Designing a minibinder against RaiA

The target is the ribosome-associated translation inhibitor RaiA from Pseudomonadota: METPLQISFRNMDPSEAVEANVREKASKLERFFDRITSCRVVIEAPHRHHHKGKLYNVRIDLTVPGKELVVTHSGPGNHAHEDVYVAIRDAFGAAARQLEDHARKIREA

The starting design is a helical minibinder of 80 residues: DRRRKRRLFFRRLRRIERRARRLKKKKKYYEDDEDEYYDAVDNILDEATDLLFDYGRDLSSDDKREGFDRYDYMQRLLYD

Predicted starting complex, target first:
């Protein structure tokens, strides 16, 4: 990936497998939208004393020309079996949708 | 060319959608094995997102919008 990518882990140890998954998704996102100038991903494991239970949080900060896009996926309250890889997939899917919405607005303006 | 890629994209998307509908019909047989059902859901949705990303720059804005809408429908179908 030519675009700068930063991956951070909160409330969990870094994982090479998780990092590789994020890098793969980010590379595919760059193919989807070639004007991304930076990408920062923060993965946070659920807190033990949190009333929301076992929810991974994935935040994606994207810089594109003229705008900063922030995507947050805080685990679906309606999914009983979400793991970190599902959270990453869903966050990157939402990011791709937001990027397409942004690109459409530029073309229509 | 882009017309050929558009035809391939929607053909592959239809195949994924058929798999999603078949899996949903079988959901009641997974009552004692929910993890296996959701693993299959994840495989289908992973394939769908990979397809969207692989074709993303080759599709018109309208075709991308339809692709994301059909993905959203599959997600709602499979998670209900």
């Amino acid at each position: 990936m030519e675009t700068p990518l930063q991956i951070s882990f909160r409330n969990m140890d870094p994982s090479e497998a998780v990092e590789a998954n994020v890098r793969e998704k980010a590379s595919k996102l760059e193919r989807f939208f070639d004007r991304i100038t930076s990408c920062r991903v923060v993965i946070e494991a659920p807190h033990r004393h949190h009333h929301k239970g076992k929810l991974y949080n994935v935040r994606i900060d994207l810089t594109v020309p003229g705008k900063e896009l922030v995507v947050t996926h805080s685990g679906p309250g309606n999914h009983a079996h979400e793991d970190v890889y599902v959270a990453i997939r869903d966050a990157f899917g939402a990011a791709a949708r937001q990027l397409e919405d942004h690109a459409r607005k530029i073309r229509e303006a | 060319d882009r017309r050929r890629k558009r035809r391939l994209f929607f053909r592959r998307l239809r195949r994924i959608e058929r798999r999603a509908r078949r899996l949903k019909k079988k959901k009641k047989y997974y009552e004692d094995d929910e993890d296996e059902y959701y693993d299959a859901v994840d495989n289908i949705l992973d394939e769908a997102t990979d397809l969207l990303f692989d074709y993303g720059r080759d599709l018109s804005s309208d075709d991308k919008r339809e692709g994301f809408d059909r993905y959203d429908y599959m997600q709602r179908l499979l998670y209900d």

The site lies mostly on RaiA's helices. It is rich in basic residues, including Lys25, Lys28, Arg31, Arg89, Arg97 and Arg104. Among them sit the nonpolar Phe32 and Ala96 and acids such as Asp34 and Glu100, while His81 lies in a loop. The binder faces this surface with its second and third helices.

All the structures and binding outcomes here are computed, and none has been measured. Each step makes one or more substitutions in the running best, initially the starting design, and is compared with it.

The first step combines Phe68 to Asn with Gln75 to Asn in the binder's third helix. Phe68 rests against target Phe32, Ala96 and Arg97, while Gln75 only grazes target Arg89 and Asp90. The pair is far inferior by the score and is dropped. No reliable binding geometry emerges. Trading a large nonpolar ring for a small amide is a plausible cause, though the two substitutions cannot be separated.

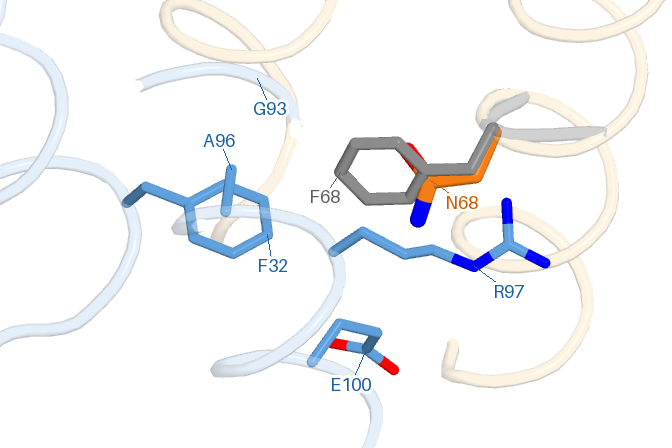
Phe68 to Asn overlaid on the earlier pose, with the old side chain gray, the new one orange and target residues, including Phe32, Ala96 and Arg97, blue. These views use one predicted model apiece and draw its polar contacts as dashes; the description keeps to bonds found in a majority of the models.

Next comes binder Phe68 to Tyr alone, adding a hydroxyl to the ring that lies against target Phe32, Ala96 and Arg97. This is predicted to be severely damaging, so Phe68 stays. The binder's placement becomes uncertain. Being aromatic is evidently not enough, and the patch may lack either room or a hydrogen-bond partner for the hydroxyl.

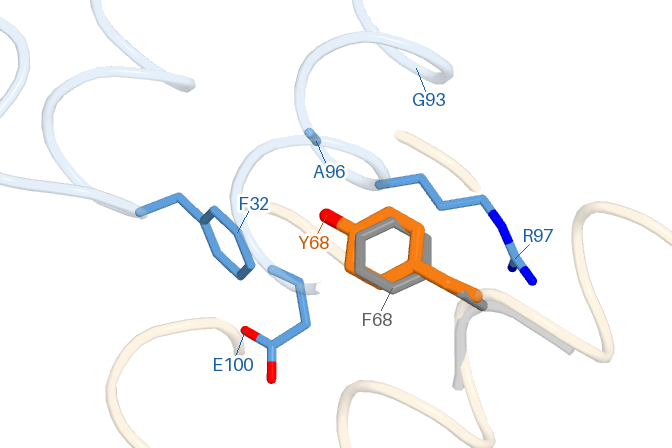
Phe68 to Tyr beside target Phe32, Ala96 and Arg97.

Binder Phe68 to Glu is then paired with Asp69 to Gln. The former covers the same nonpolar patch before substitution, and the latter forms a salt bridge with target Arg97. The combination is expected to reduce affinity and is set aside. There is no dependable structure to inspect, but putting a charge on nonpolar surface and neutralizing a salt-bridge partner could both contribute.

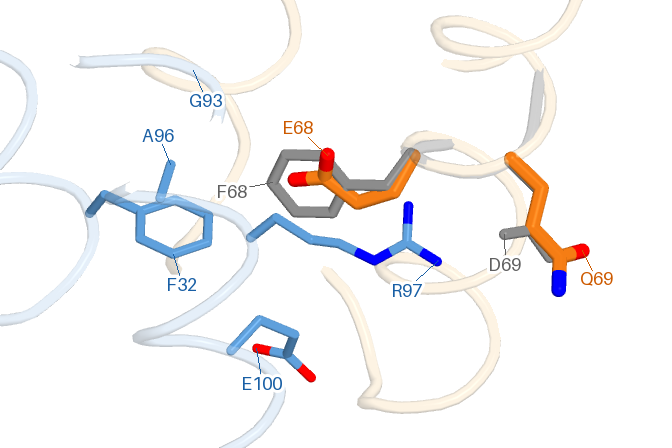
Phe68 to Glu and Asp69 to Gln overlaid on the earlier pose, with target Phe32, Ala96 and Arg97.

Another step joins Phe68 to Met with Glu34 to Asp, in the binder's second helix. Phe68 has its original contacts, and Glu34 leans on target His81. The pair is predicted to be tolerated, with no real gain, so the running best stands. The shorter acid has no lasting target contact, while Met68 lies against target Arg97 and Glu100 and makes a backbone hydrogen bond with Arg97. Methionine probably serves because, like phenylalanine, it is sizeable and has no strongly polar tip.

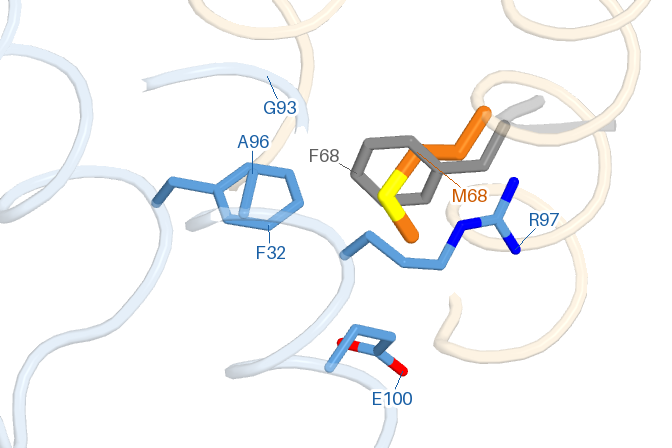
Phe68 to Met with target Phe32, Arg97 and Glu100.

Binder Glu34 to Ala removes most of the side chain that touches target His81. By the score the designs are about level, and Glu34 is retained. Ala34 makes no stable contact. Elsewhere, binder Asp42 gains contact with target Val86 and a backbone hydrogen bond with Arg89, while binder Arg57 loses its packing against target Asp34. The contact made by Glu34 appears dispensable.

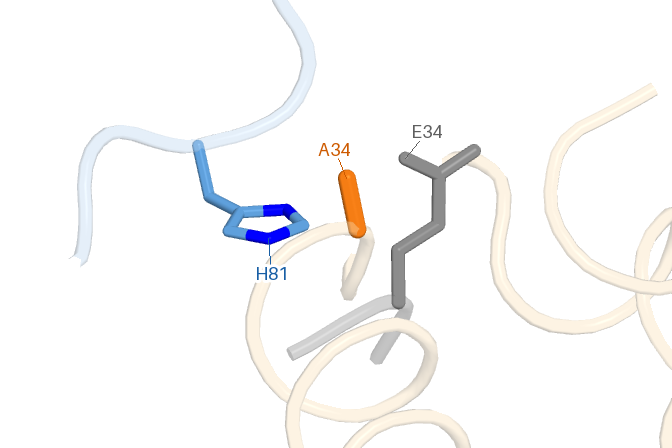
Glu34 to Ala near target His81.

Binder Asp69 to Ala takes away a carboxylate that pairs with target Arg97. The variant is inferior by the score and is not kept. It cannot be placed on the target with confidence, which suggests that the acid helps hold the third helix against this basic surface, at least in the starting design.

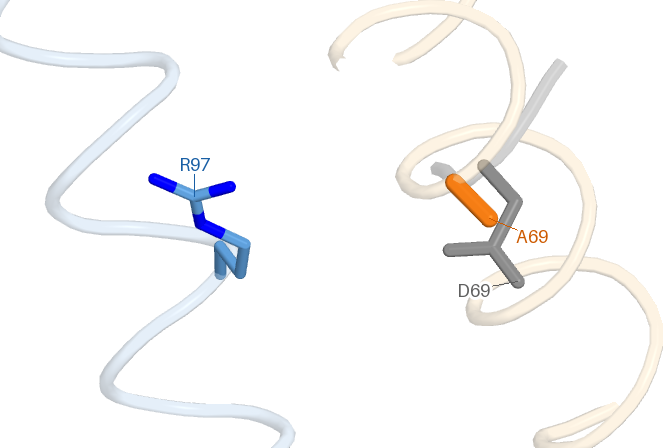
Asp69 to Ala near target Arg97.

In the binder's second helix, Phe53 to Leu replaces a ring that touches target Lys28 and Ala96. This is expected to enhance affinity greatly, and the variant becomes the running best. Leu53 sits against target Lys28 and Phe32. Binder Tyr38 now reaches target His79, binder Asp42 meets target Val86, and binder Asp46 forms a salt bridge with target Lys25. The bridges from binder Asp50 to target Lys28 and from binder Asp69 to target Arg97 disappear, so neither is essential in this arrangement. The smaller leucine may let the whole helix settle more comfortably.

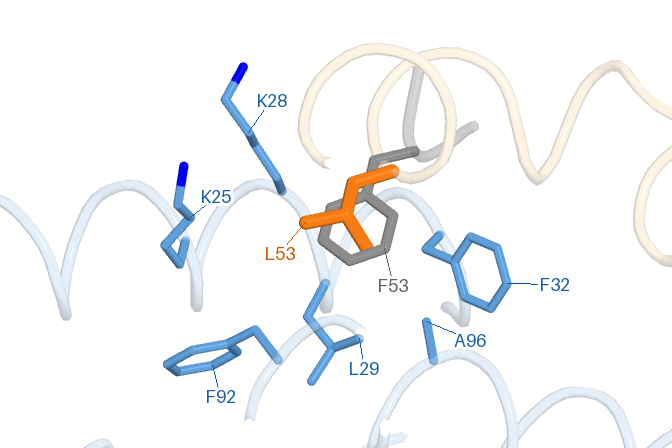
Phe53 to Leu among target Lys28, Phe32 and Ala96.

Binder Leu53 to Ile puts an isomer in place of the residue touching target Lys28 and Phe32. The prediction is a sharp reduction in affinity, so leucine remains. No trustworthy complex results. Isoleucine is similarly hydrophobic but branches nearer the backbone, which suggests that shape matters at this position.

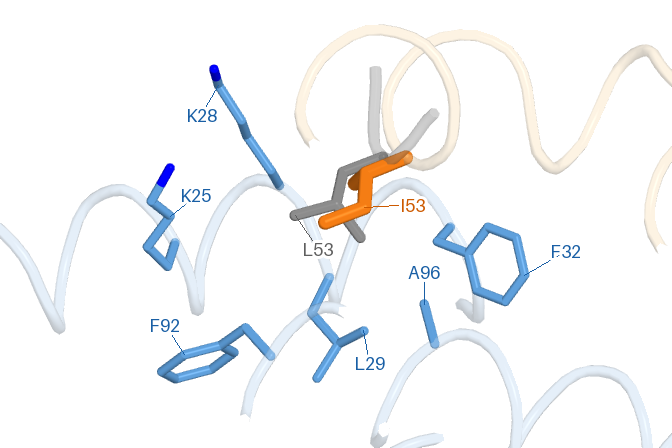
Leu53 to Ile among target Lys28, Leu29 and Phe32.

The next step makes Asp35 to Glu and Gln75 to Leu in the binder. Both original residues only brush the target, Asp35 at His81 and Gln75 at Arg89 and Asp90. Together they are predicted to be highly damaging, and neither substitution is kept. Glu35 makes fuller contact with target His81, Leu75 has no steady partner, and binder Asp42 loses target Val86. These modest shifts do not readily explain so large a drop.

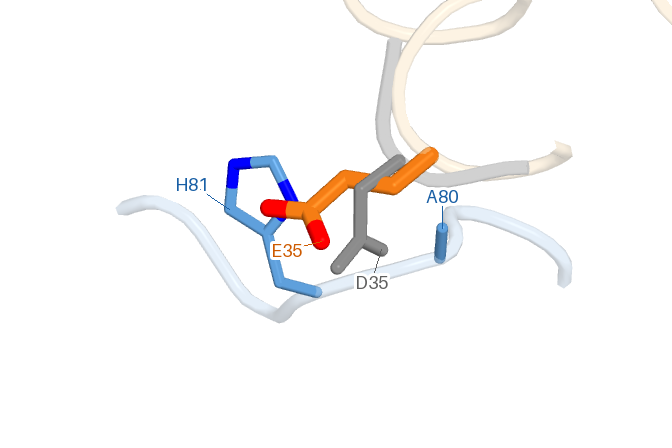
Asp35 to Glu beside target Ala80 and His81.

Binder Thr49 to Glu comes with Asp72 to His. Thr49, in the second helix, lies against target Arg89, and Asp72, in the third, forms a salt bridge with target Arg97. By the score this variant is much inferior, and it is discarded. Its binding mode is unresolved. Histidine gives up the negative charge facing Arg97, and glutamate may be too long for the threonine's space, so either could be responsible.

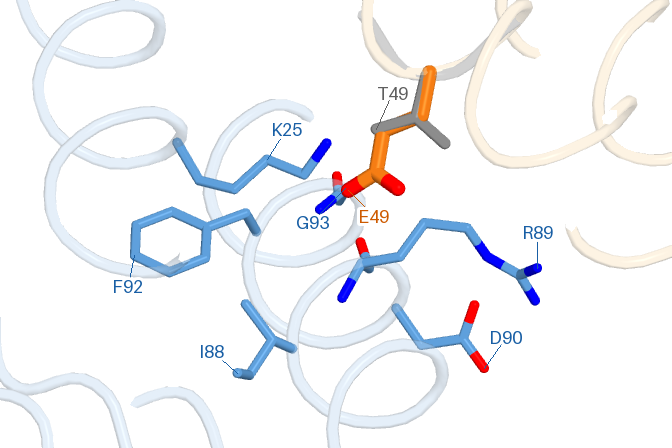
Thr49 to Glu overlaid on the earlier pose, with target Lys25, Arg89 and Phe92.

Ile44 to Leu and Tyr71 to Trp also span the binder's second and third helices. Ile44 has no regular contact with the target, whereas Tyr71 hydrogen-bonds to target Arg89. The pair is predicted to be advantageous, and both substitutions enter the running best. Leu44 still stays clear of the target, Trp71 lies against Arg89, and binder Asp42 gains a backbone hydrogen bond with that arginine. A broad indole suits an arginine neighbor and leucine favors helices, so the benefit could come from either or both.

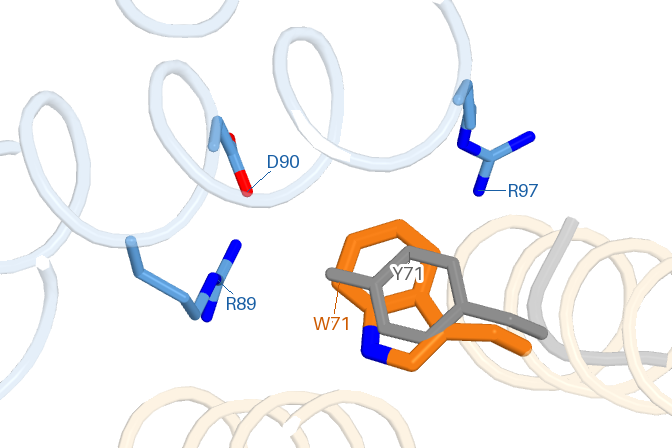
Tyr71 to Trp with target Arg89, Asp90 and Arg97.

Binder Asp72 to Ala, made alone, removes the acid paired with target Arg97. Affinity is expected to fall steeply, so Asp72 is retained. Ala72 hardly reaches the arginine. Binder Trp71 moves from target Arg89 to Gly93, and binder Asp42 loses its backbone hydrogen bond with Arg89. New hydrogen bonds from binder Gln75 to target Asp90 and from binder Tyr79 to target Arg89 do not compensate. The salt bridge likely anchors this part of the helix.

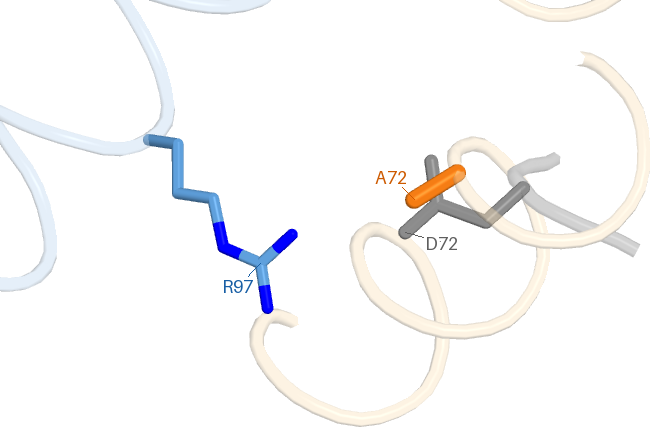
Asp72 to Ala beside target Arg97.

Back in the binder's second helix, Asp50 to Gly accompanies Leu53 to Tyr. Asp50 now pairs with target Lys25, touches Lys28 and sits near the like-charged Glu24, while Leu53 contacts target Lys28 and Phe32. The result is far inferior by the score, leaving the running best unchanged. The contacts cannot be read reliably. Glycine may loosen the helix as well as losing a salt bridge, and tyrosine restores aromatic bulk where leucine is favored over phenylalanine.

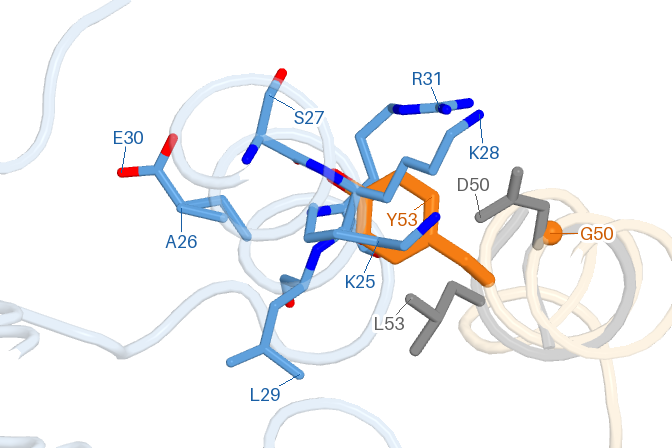
Leu53 to Tyr and Asp50 to Gly overlaid on the earlier pose, with target Lys25, Lys28 and Arg31.

Further along that helix, the substitutions are Asp54 to His and Arg57 to His. Binder Asp54 forms salt bridges with target Lys28 and Arg31. Binder Arg57 lies across target Arg31, Phe32 and Asp34, pairing with the aspartate. A heavy loss of affinity is predicted, and both original residues stay. No convincing bound arrangement is found. Mostly neutral histidines probably cannot sustain this network of charges, although the share of each is unknown.

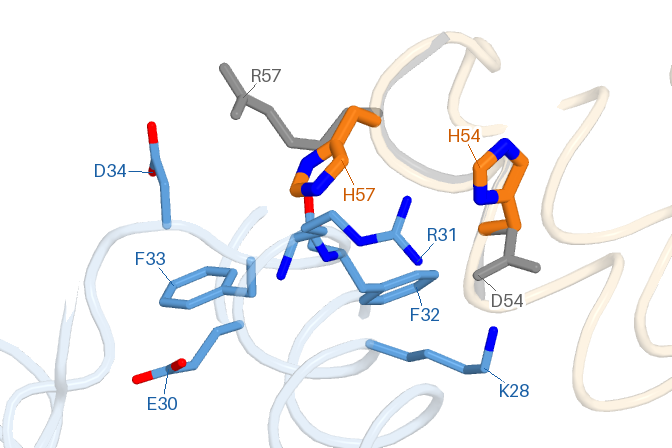
Arg57 to His and Asp54 to His overlaid on the earlier pose, with target Lys28, Arg31, Phe32 and Asp34.

In the binder's third helix, Arg65 to His is combined with Asp72 to Gly. Arg65 sits close to the like charge of target Arg104, and Asp72 pairs with target Arg97. This step is predicted to be strongly damaging and is not carried forward. His65 touches target Glu100 and Arg104 and hydrogen-bonds to Asp101 and Arg104, while Gly72 loses contact. Binder Asp62 and Asp69 gain salt bridges with target Arg104 and Arg97, respectively, but binder Trp71 leaves target Arg89 and binder Asp39 loses its hydrogen bond to target His81. Given the alanine result, losing Asp72 is the likelier cause, and His65 cannot be judged separately.

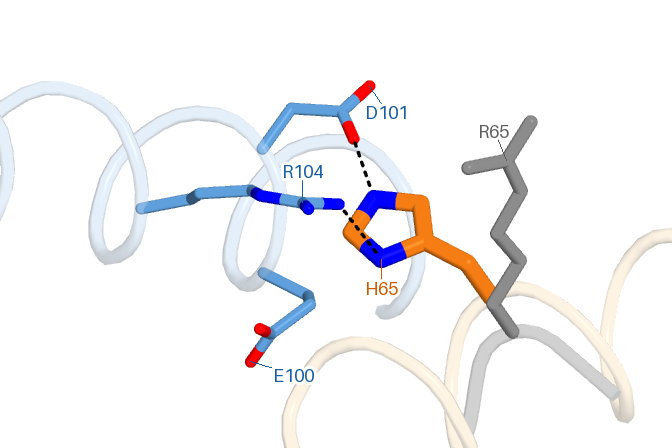
Arg65 to His with target Glu100, Asp101 and Arg104.

Arg22 to Glu reverses a charge in the binder's first helix, at a position with no persistent target contact. Expected affinity is essentially unchanged, and Arg22 stays. Glu22 finds no target partner either, presumably because it is too far from the site.

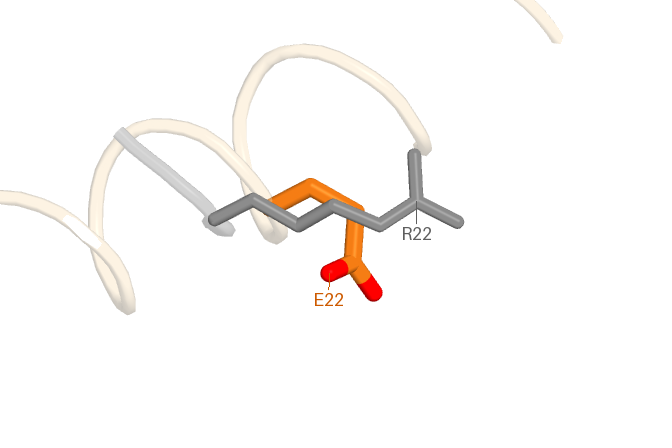
Arg22 to Glu, with no target residue near enough to draw.

Binder Leu53 to Lys introduces a positive charge where leucine meets target Lys28 and Phe32. The score puts it far below the running best, so it is rejected. The model gives no settled position for the binder. A lysine here would plausibly be repelled by target Lys28 and poorly solvated beside Phe32.

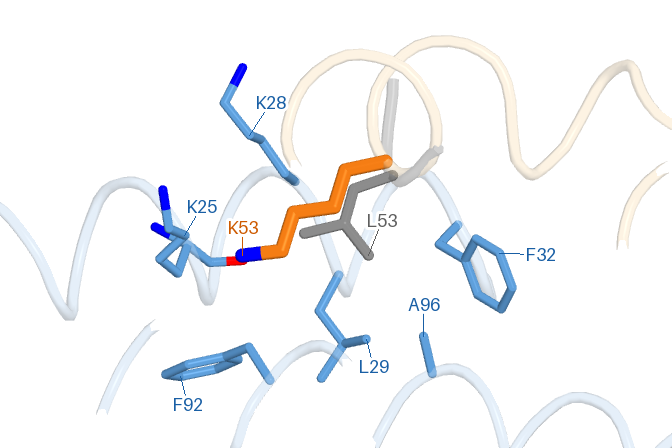
Leu53 to Lys overlaid on the earlier pose, with target Lys25, Lys28 and Phe32.

The best design overall carries Ile44 to Leu, Phe53 to Leu and Tyr71 to Trp. It is far superior to the start by the score, and its interface is predicted with confidence. Its sequence is: DRRRKRRLFFRRLRRIERRARRLKKKKKYYEDDEDEYYDAVDNLLDEATDLLLDYGRDLSSDDKREGFDRWDYMQRLLYD

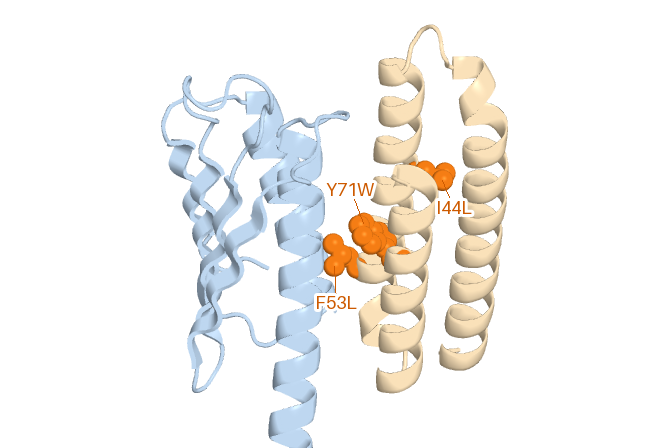
The whole final complex, with the target pale blue, the binder pale orange and the side chains that differ from the start as orange spheres.

The predictions favor a closely fitted nonpolar center around target Phe32. At binder position 53, leucine is preferred to phenylalanine, isoleucine and lysine. Position 68 suits a large nonpolar side chain, phenylalanine or apparently methionine. Trp71 against target Arg89 is favored together with Leu44, though their contributions are not separated.

Around that center, the predictions favor complementary charges. The clearest case is binder Asp72 opposite target Arg97. In the final model, binder Asp42 also pairs with target Arg89, binder Asp46 and Asp50 with target Lys25, and binder Asp54 with target Lys28 and Arg31, while binder Arg57 and Lys64 meet target Asp34 and Glu100, respectively. Binder positions 22 and 34 accept the substitutions tried. The changes to avoid, on these predictions, are polar or charged groups at 53 and 68, aromatic bulk or branching near the backbone at 53, loss of the acid at 72, and removing the charges at 54 and 57 together.